A protein surface that mixes acidic, basic and nonpolar side chains with exposed backbone poses an awkward chemical problem: a binder must cover the greasy patches while compensating the polar groups from which it strips water. The site studied here, on a bacterial Activator of Hsp90 ATPase homologue 1/2-like C-terminal domain-containing protein, spread such a mixture across helices, strands and loops. The binder was an antibody Fv. All structures were predicted, and every statement about binding rested on a computed assessment of the interface, with nothing measured.

The target sequence was: MAPTYRQERGFRLTRMLDAPPEVVWRAWTEPRYLDWFFNPGTRPDHATTVDLRVGGTWRQHMVETAERHYMTGGIYREIVPNRRLVFSWGASGGWPDTDDGNGPQVTVELTPVGERTRMDVALHLPDQLSQAEVEAWLDKGIEPGMAMTIDRLVEKLAAG

The starting Fv was: VH: QVQLVQSGAEVKKPGASVKVSCKASGYTSNSLATEWVRQAPRQGLEWMGEIRPNPGTTRLNQKFKDRVTMTRDTSTSTVYMELSSLRSEDTAVYYCARPSDEDDGKYWGQGTLVTVSS VL: DIVMTQTPLSLSVTPGQPASISCRSSQSVVNEFGYTQLYWYLHKPGQPPQLLIYEVSNRASGVPDRFSGSGSGTDFTLKISRVEAEDVGVYYCMQKIEGTRTFGGGTKVEIK

Folding the sequences together gives this model.
Amino acid sequence: MAPTYRQERGFRLTRMLDAPPEVVWRAWTEPRYLDWFFNPGTRPDHATTVDLRVGGTWRQHMVETAERHYMTGGIYREIVPNRRLVFSWGASGGWPDTDDGNGPQVTVELTPVGERTRMDVALHLPDQLSQAEVEAWLDKGIEPGMAMTIDRLVEKLAAG
Amino acid sequence: QVQLVQSGAEVKKPGASVKVSCKASGYTSNSLATEWVRQAPRQGLEWMGEIRPNPGTTRLNQKFKDRVTMTRDTSTSTVYMELSSLRSEDTAVYYCARPSDEDDGKYWGQGTLVTVSS
Amino acid sequence: DIVMTQTPLSLSVTPGQPASISCRSSQSVVNEFGYTQLYWYLHKPGQPPQLLIYEVSNRASGVPDRFSGSGSGTDFTLKISRVEAEDVGVYYCMQKIEGTRTFGGGTKVEIK
């Protein structure tokens, strides 16, 4: 049975954050505040690089074990300060590949609620994938993985 | 409109434990924390800690860290605060509170009087 | 630990007159993002505490504009431009930084 939050070609996660949109934006876009953004079971070994402009890239070097490490990254596609960030996601030597920019697209939308933010994070798999390929991707657990990742952001911002 | 309803007053002996419940009567986001604040007679407010229902994490005032357990039941929209090894100085009104999901407001429970006497 | 010190401890005010309450923190309450985490609460007899001011100067929903907050660094002030009978109670400043929450000792406001 598919999860209730699963969509045809991706998923959407919603979280209320105990911080204003400007703070949430900085946590998504400034390397020194991106310490929460990493794949489950890994850690980045250096600060995330960010070239925050349309067509700019972001890159992380992820370490899972001494013998297993890889790059993740993508390309920024839309930047509306404090409101909306769209970027691609990929991994070197794996899939989706960071070098071609044709991986999943992540959309972050920030809506102010008093002094807090409603954050909507959506992932959409590329249109060129068949529905079977999309389902194979979703079955690998990318949605629970993203949920774990953004819940680290929820916890970081709850500290004050 | 959300209301927070707390369990009723309790009388306890020193060394016992008390568990106070706080139930939300309406939709509330599970990613925002419910906090606990107490007030002893003729004393100021004292923050005890908070619990975030998703994923169940807590932040506790260091003063109470060894004696306070906070838990939740998301299916009933209820959080709990349990204070163990009670002392007479724990006599207080205990409040739960949480932020509004719609604005900068805050909802408060009605308070639970806990009396610790021998 | 951050200590929040309020003055005065009590205040007796003629109705319609202004009141001013000071709060001093033992250290900065500015978070890593540059936001000052200073809050004001009112605790009226027989009622739960009520949030008045968040982040130094922002009035919470439903709070009359006779309440204003100001300050910077470690020194903060709550002002009531014209005290009314419904304003009686104990006022608390509160800090919310780095996973801690600390109330000041409170200022009791009474009507003469």

Residues were numbered sequentially along each chain, without an antibody numbering scheme. Binder residues carry the label heavy or light, and all others belong to the target. Each variant was compared with the parent sequence, the best design at that point.

The light F33G edit, in CDR-L1, lowered predicted affinity sharply. Light Phe33 had rested against Val23, Arg26, Tyr33 and Leu157 of the target, with a backbone hydrogen bond to Arg26, whereas the glycine variant could not be placed reliably. Glycine can still make backbone bonds, so the likely cost was the loss of a ring that bridged target helices, perhaps compounded by a looser loop.

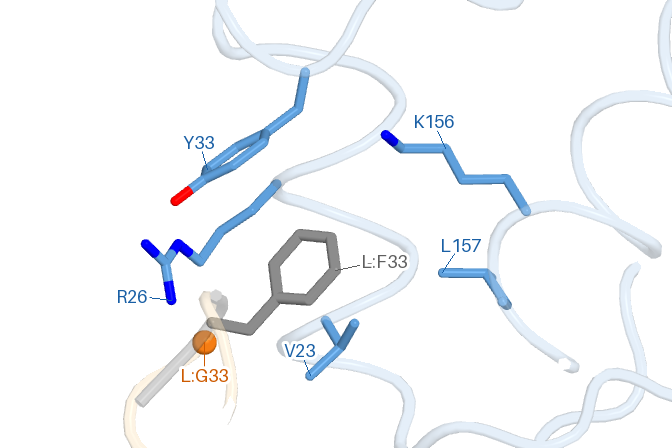
Light F33G is overlaid on the parent pose, with the old side chain in gray, the new residue in orange and target Val23, Arg26, Tyr33, Lys156 and Leu157 in blue. These views use one predicted model apiece and draw its polar contacts as dashes; the text goes by what most predictions agree on, which may be fewer bonds.

Predicted affinity was also far lower with heavy S31I, in CDR-H1. The serine had formed a hydrogen bond to the backbone of target Met16, and no dependable complex emerged with isoleucine. A branched hydrocarbon cannot replace that hydroxyl, and it may also have crowded the target strand.

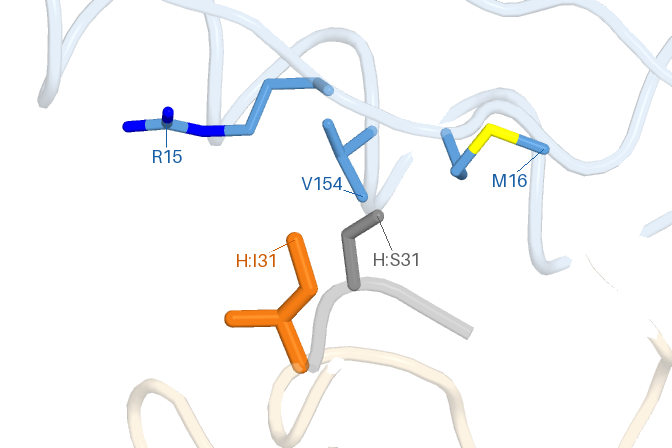
Heavy S31I is overlaid on the parent pose beside target Arg15, Met16 and Val154.

In CDR-H3, heavy D103A gave much lower predicted affinity. The aspartate had only grazed target Val113 and Gly114, yet the alanine variant had no well-defined binding mode. These contacts did not explain so large an effect, although a role in shaping the loop was possible.

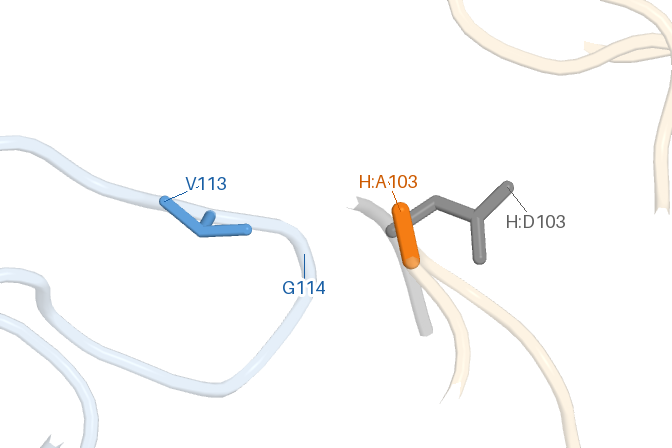
Heavy D103A is shown with target Val113 and Gly114.

Heavy P55T, in CDR-H2, raised predicted affinity and was carried forward. Proline had made no consistent contact, whereas threonine lay against target Asp151, where a small polar side chain plausibly suited the acidic helix surface. Elsewhere, heavy Arg52 gained a salt bridge to Asp18, and light Glu55 was no longer close to the like charge of Glu115. Hydrogen bonds from heavy Thr57 to Glu155 and from light Arg101 to the Ala158 backbone were lost, so the benefit may have reflected a broader resettling of the interface.

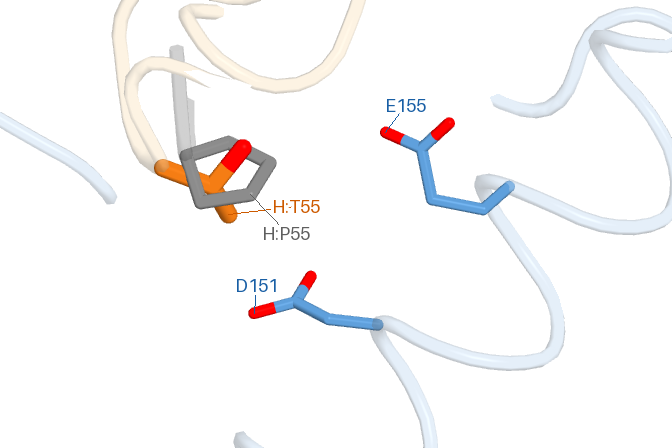
Heavy P55T is shown with target Asp151 and Glu155.

On this new parent sequence, heavy L32G caused a steep fall in predicted affinity. The leucine, in CDR-H1, had packed against target Met16 and Arg116, and without it the Fv found no convincing position. Removing the whole side chain probably left a gap over these strand residues and made the loop more flexible.

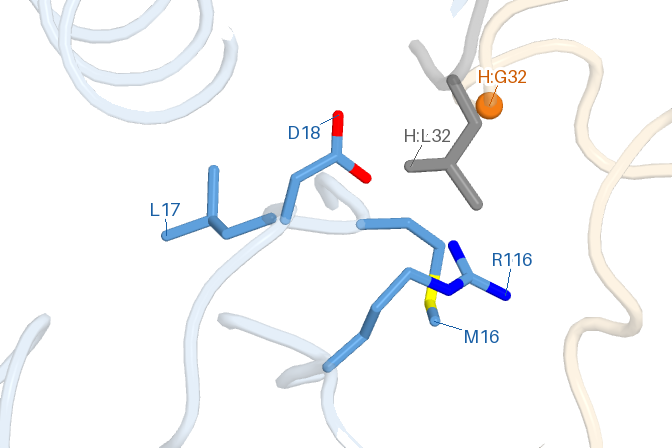
Heavy L32G appears beside target Met16, Leu17, Asp18 and Arg116.

The light E32V variant likewise had far lower predicted affinity. Glutamate had formed a salt bridge with target Lys156 while lying against Tyr33 and making a backbone hydrogen bond to it. With valine, the arrangement of the complex was uncertain. Being short and neutral, valine presumably supplied neither the reach nor the charge to engage the lysine.

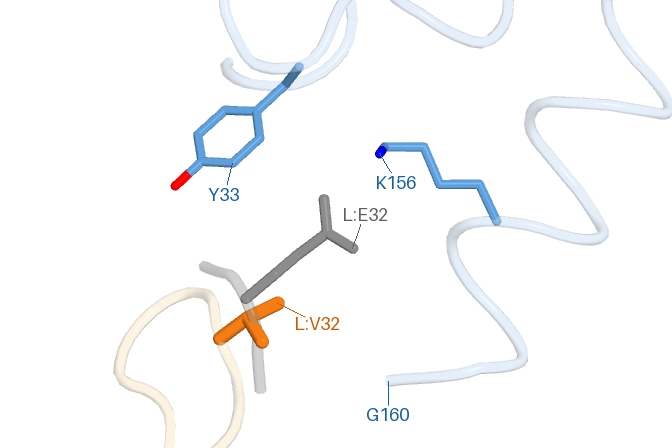
Light E32V appears beside target Tyr33, Lys156 and Gly160.

Reversing a CDR-H2 charge with heavy R52E left predicted affinity much lower. Arginine had paired with target Asp18 and Glu155 and leaned on Val154, but the glutamate variant yielded no trustworthy complex. A carboxylate near those acids would probably be repelled, and the shorter side chain would offer less cover for the valine.

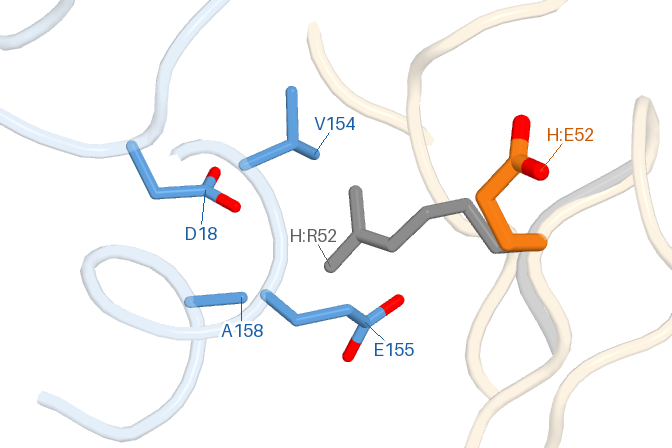
Heavy R52E is superimposed on the parent pose with target Asp18, Val154, Glu155 and Ala158.

A large drop in predicted affinity followed heavy P99I. This proline, near the start of CDR-H3, had sat against target Arg116, and the isoleucine variant could not be positioned with confidence. Since both residues are nonpolar, the difference more likely lay in the compact shape of proline or its restraint of the backbone.

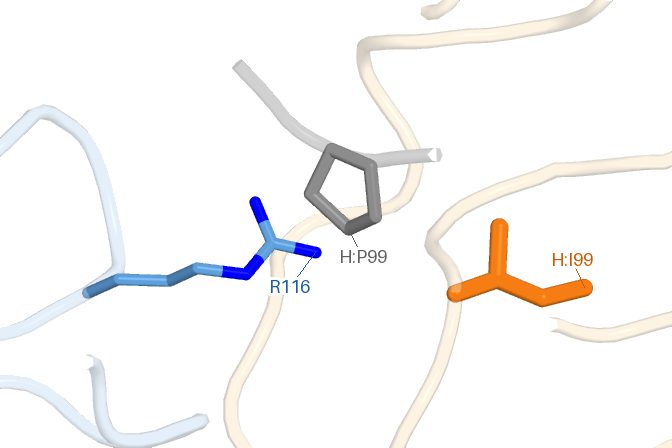
Heavy P99I is superimposed on the parent pose next to target Arg116.

With light E98N, in CDR-L3, predicted affinity was higher, and the edit joined the parent sequence. Asparagine kept the same backbone-to-backbone hydrogen bond with target Ala159 that glutamate had made, while heavy Arg52 lost its salt bridge to Asp18. No new contact accounted for the gain. Removing a negative charge near the target's C-terminal end may have helped.

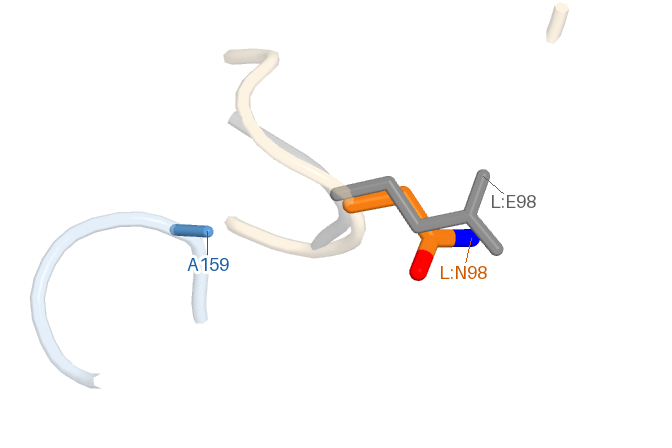
Light E98N is drawn with target Ala159.

Nearby, light K96Q lowered predicted affinity greatly. In the parent sequence, the lysine had only brushed target Asp18, Ala159 and Gly160, yet glutamine left the binding mode unresolved. The lysine had formed a salt bridge with Asp18 in the starting design, which suggested that its positive charge mattered even when direct contact was slight.

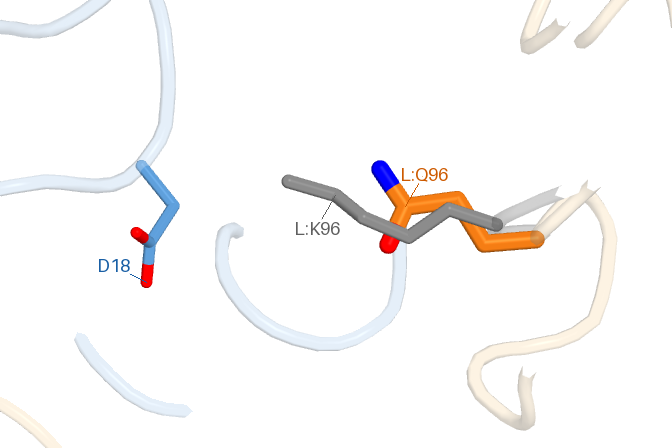
Light K96Q is laid onto the parent pose beside target Asp18.

Predicted affinity fell far below that of the parent sequence with light Q37D. The glutamine had rested on Gly160, the last residue of the target chain, and no reliable placement was found with aspartate. The shorter side chain may have lost that contact while bringing an unwelcome negative charge toward the chain end.

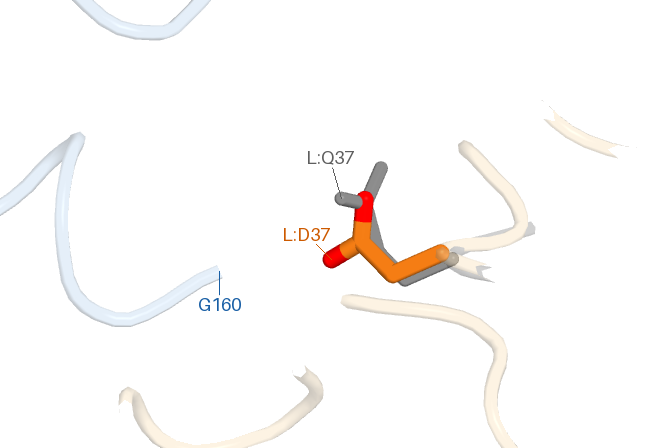
Light Q37D is laid onto the parent pose beside target Gly160.

Heavy R52F gave higher predicted affinity and was retained. Arginine had contacted target Val154 and formed a salt bridge with Glu155, whereas phenylalanine lay across Val154, Glu155 and Ala158. Heavy Ser31 gained packing against Val154, as did heavy Leu32 against Leu17 and Asp18, although heavy Arg59 lost its salt bridge to Glu155. Covering the nonpolar face of this helix apparently outweighed the ion pairs. In that light, the earlier glutamate result probably reflected repulsion or poor packing more than a need for positive charge.

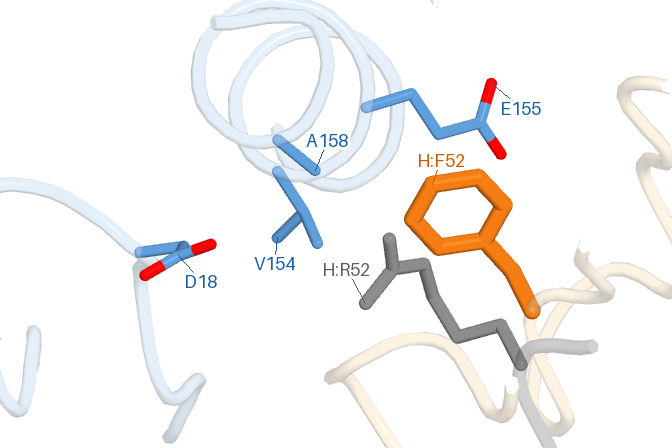
Heavy R52F is shown among target Asp18, Val154, Glu155 and Ala158.

Heavy L32Q left predicted affinity essentially unchanged and was not kept. Glutamine exchanged the leucine's packing against target Met16, Leu17 and Asp18 for a hydrogen bond to Arg116. Heavy Tyr27 gained contact with Met1, but heavy Ser31 lost its bond to the Met16 backbone, and both it and heavy Phe52 lost contact with Val154. Taken with the glycine variant, this implied that the position needed a side chain of some size, though not necessarily a nonpolar one.

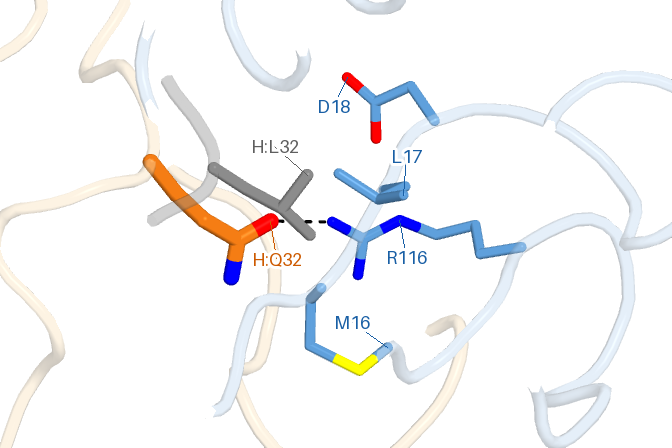
Heavy L32Q is shown among target Met16, Leu17, Asp18 and Arg116.

The light I97Y variant roughly matched the parent sequence in predicted affinity, so isoleucine stayed. It had made only glancing contact with target Ala159 and Gly160, and tyrosine merely skimmed Ala159, while light Lys96 lost its packing against Gly160. The larger ring seemed to find little additional surface to cover.

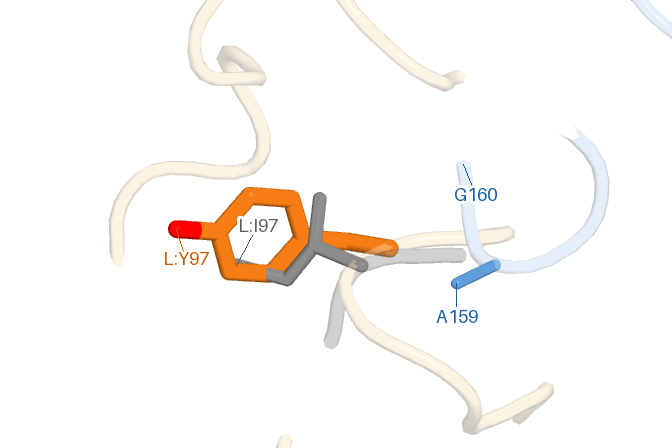
Light I97Y is drawn with target Ala159 and Gly160.

For heavy D104M, predicted affinity was again about level, and the parent sequence stood. Aspartate had lain against target Gly114 and Glu115, with a backbone hydrogen bond to Arg116. Methionine kept only the Glu115 contact, and heavy Gly105 also lost its backbone bond to Arg116. Removing an acid from beside Glu115 may have offset these losses.

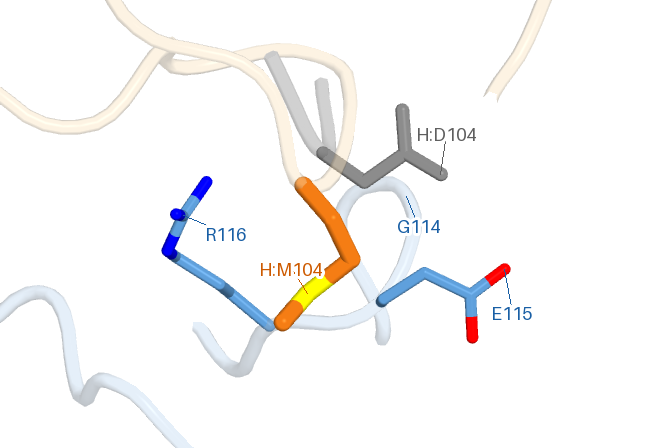
Heavy D104M is drawn with target Gly114, Glu115 and Arg116.

The best design overall combined heavy P55T, heavy R52F and light E98N. Its interface was modelled with confidence, and its predicted affinity was far higher than that of the starting Fv.

Its sequence was: VH: QVQLVQSGAEVKKPGASVKVSCKASGYTSNSLATEWVRQAPRQGLEWMGEIFPNTGTTRLNQKFKDRVTMTRDTSTSTVYMELSSLRSEDTAVYYCARPSDEDDGKYWGQGTLVTVSS VL: DIVMTQTPLSLSVTPGQPASISCRSSQSVVNEFGYTQLYWYLHKPGQPPQLLIYEVSNRASGVPDRFSGSGSGTDFTLKISRVEAEDVGVYYCMQKINGTRTFGGGTKVEIK

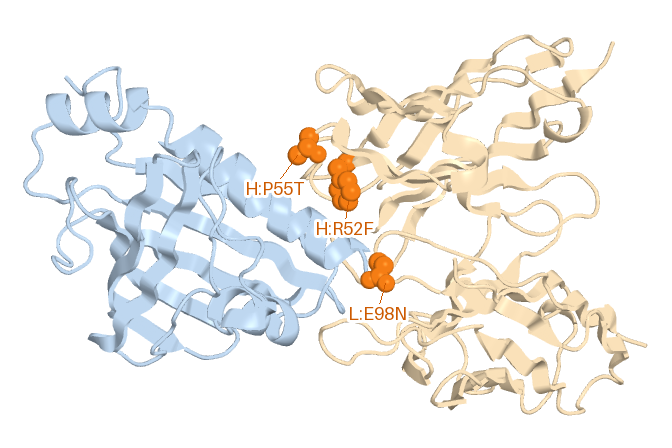
The whole final complex is shown with the target in pale blue, the binder in pale orange and the side chains that differ from the start as orange spheres.

Taken together, the predictions favored aromatic rings on the target's helices: light Phe33 against the patch around Val23, Tyr33 and Leu157, and heavy Phe52 over Val154 and Ala158. Around these, they favored small hydroxyl side chains, with heavy Ser31 at the Met16 backbone and heavy Thr55 beside Asp151 and Glu155, and complementary charges, with light Glu32 facing Lys156 and light Lys96 facing Asp18. Heavy Pro99 and heavy Asp103 were best preserved in the loop that engaged Arg116, and neutral amides were preferred at light positions 37 and 98, near the target's chain end. Heavy position 32 accepted leucine or glutamine, while light position 97 and heavy position 104 tolerated the substitutions tried. The changes to avoid, by these predictions, were cutting packing side chains back to glycine, replacing polar partners with branched hydrocarbons, neutralizing light Lys96, and placing acids near Asp18, Glu155 or the target's C-terminus.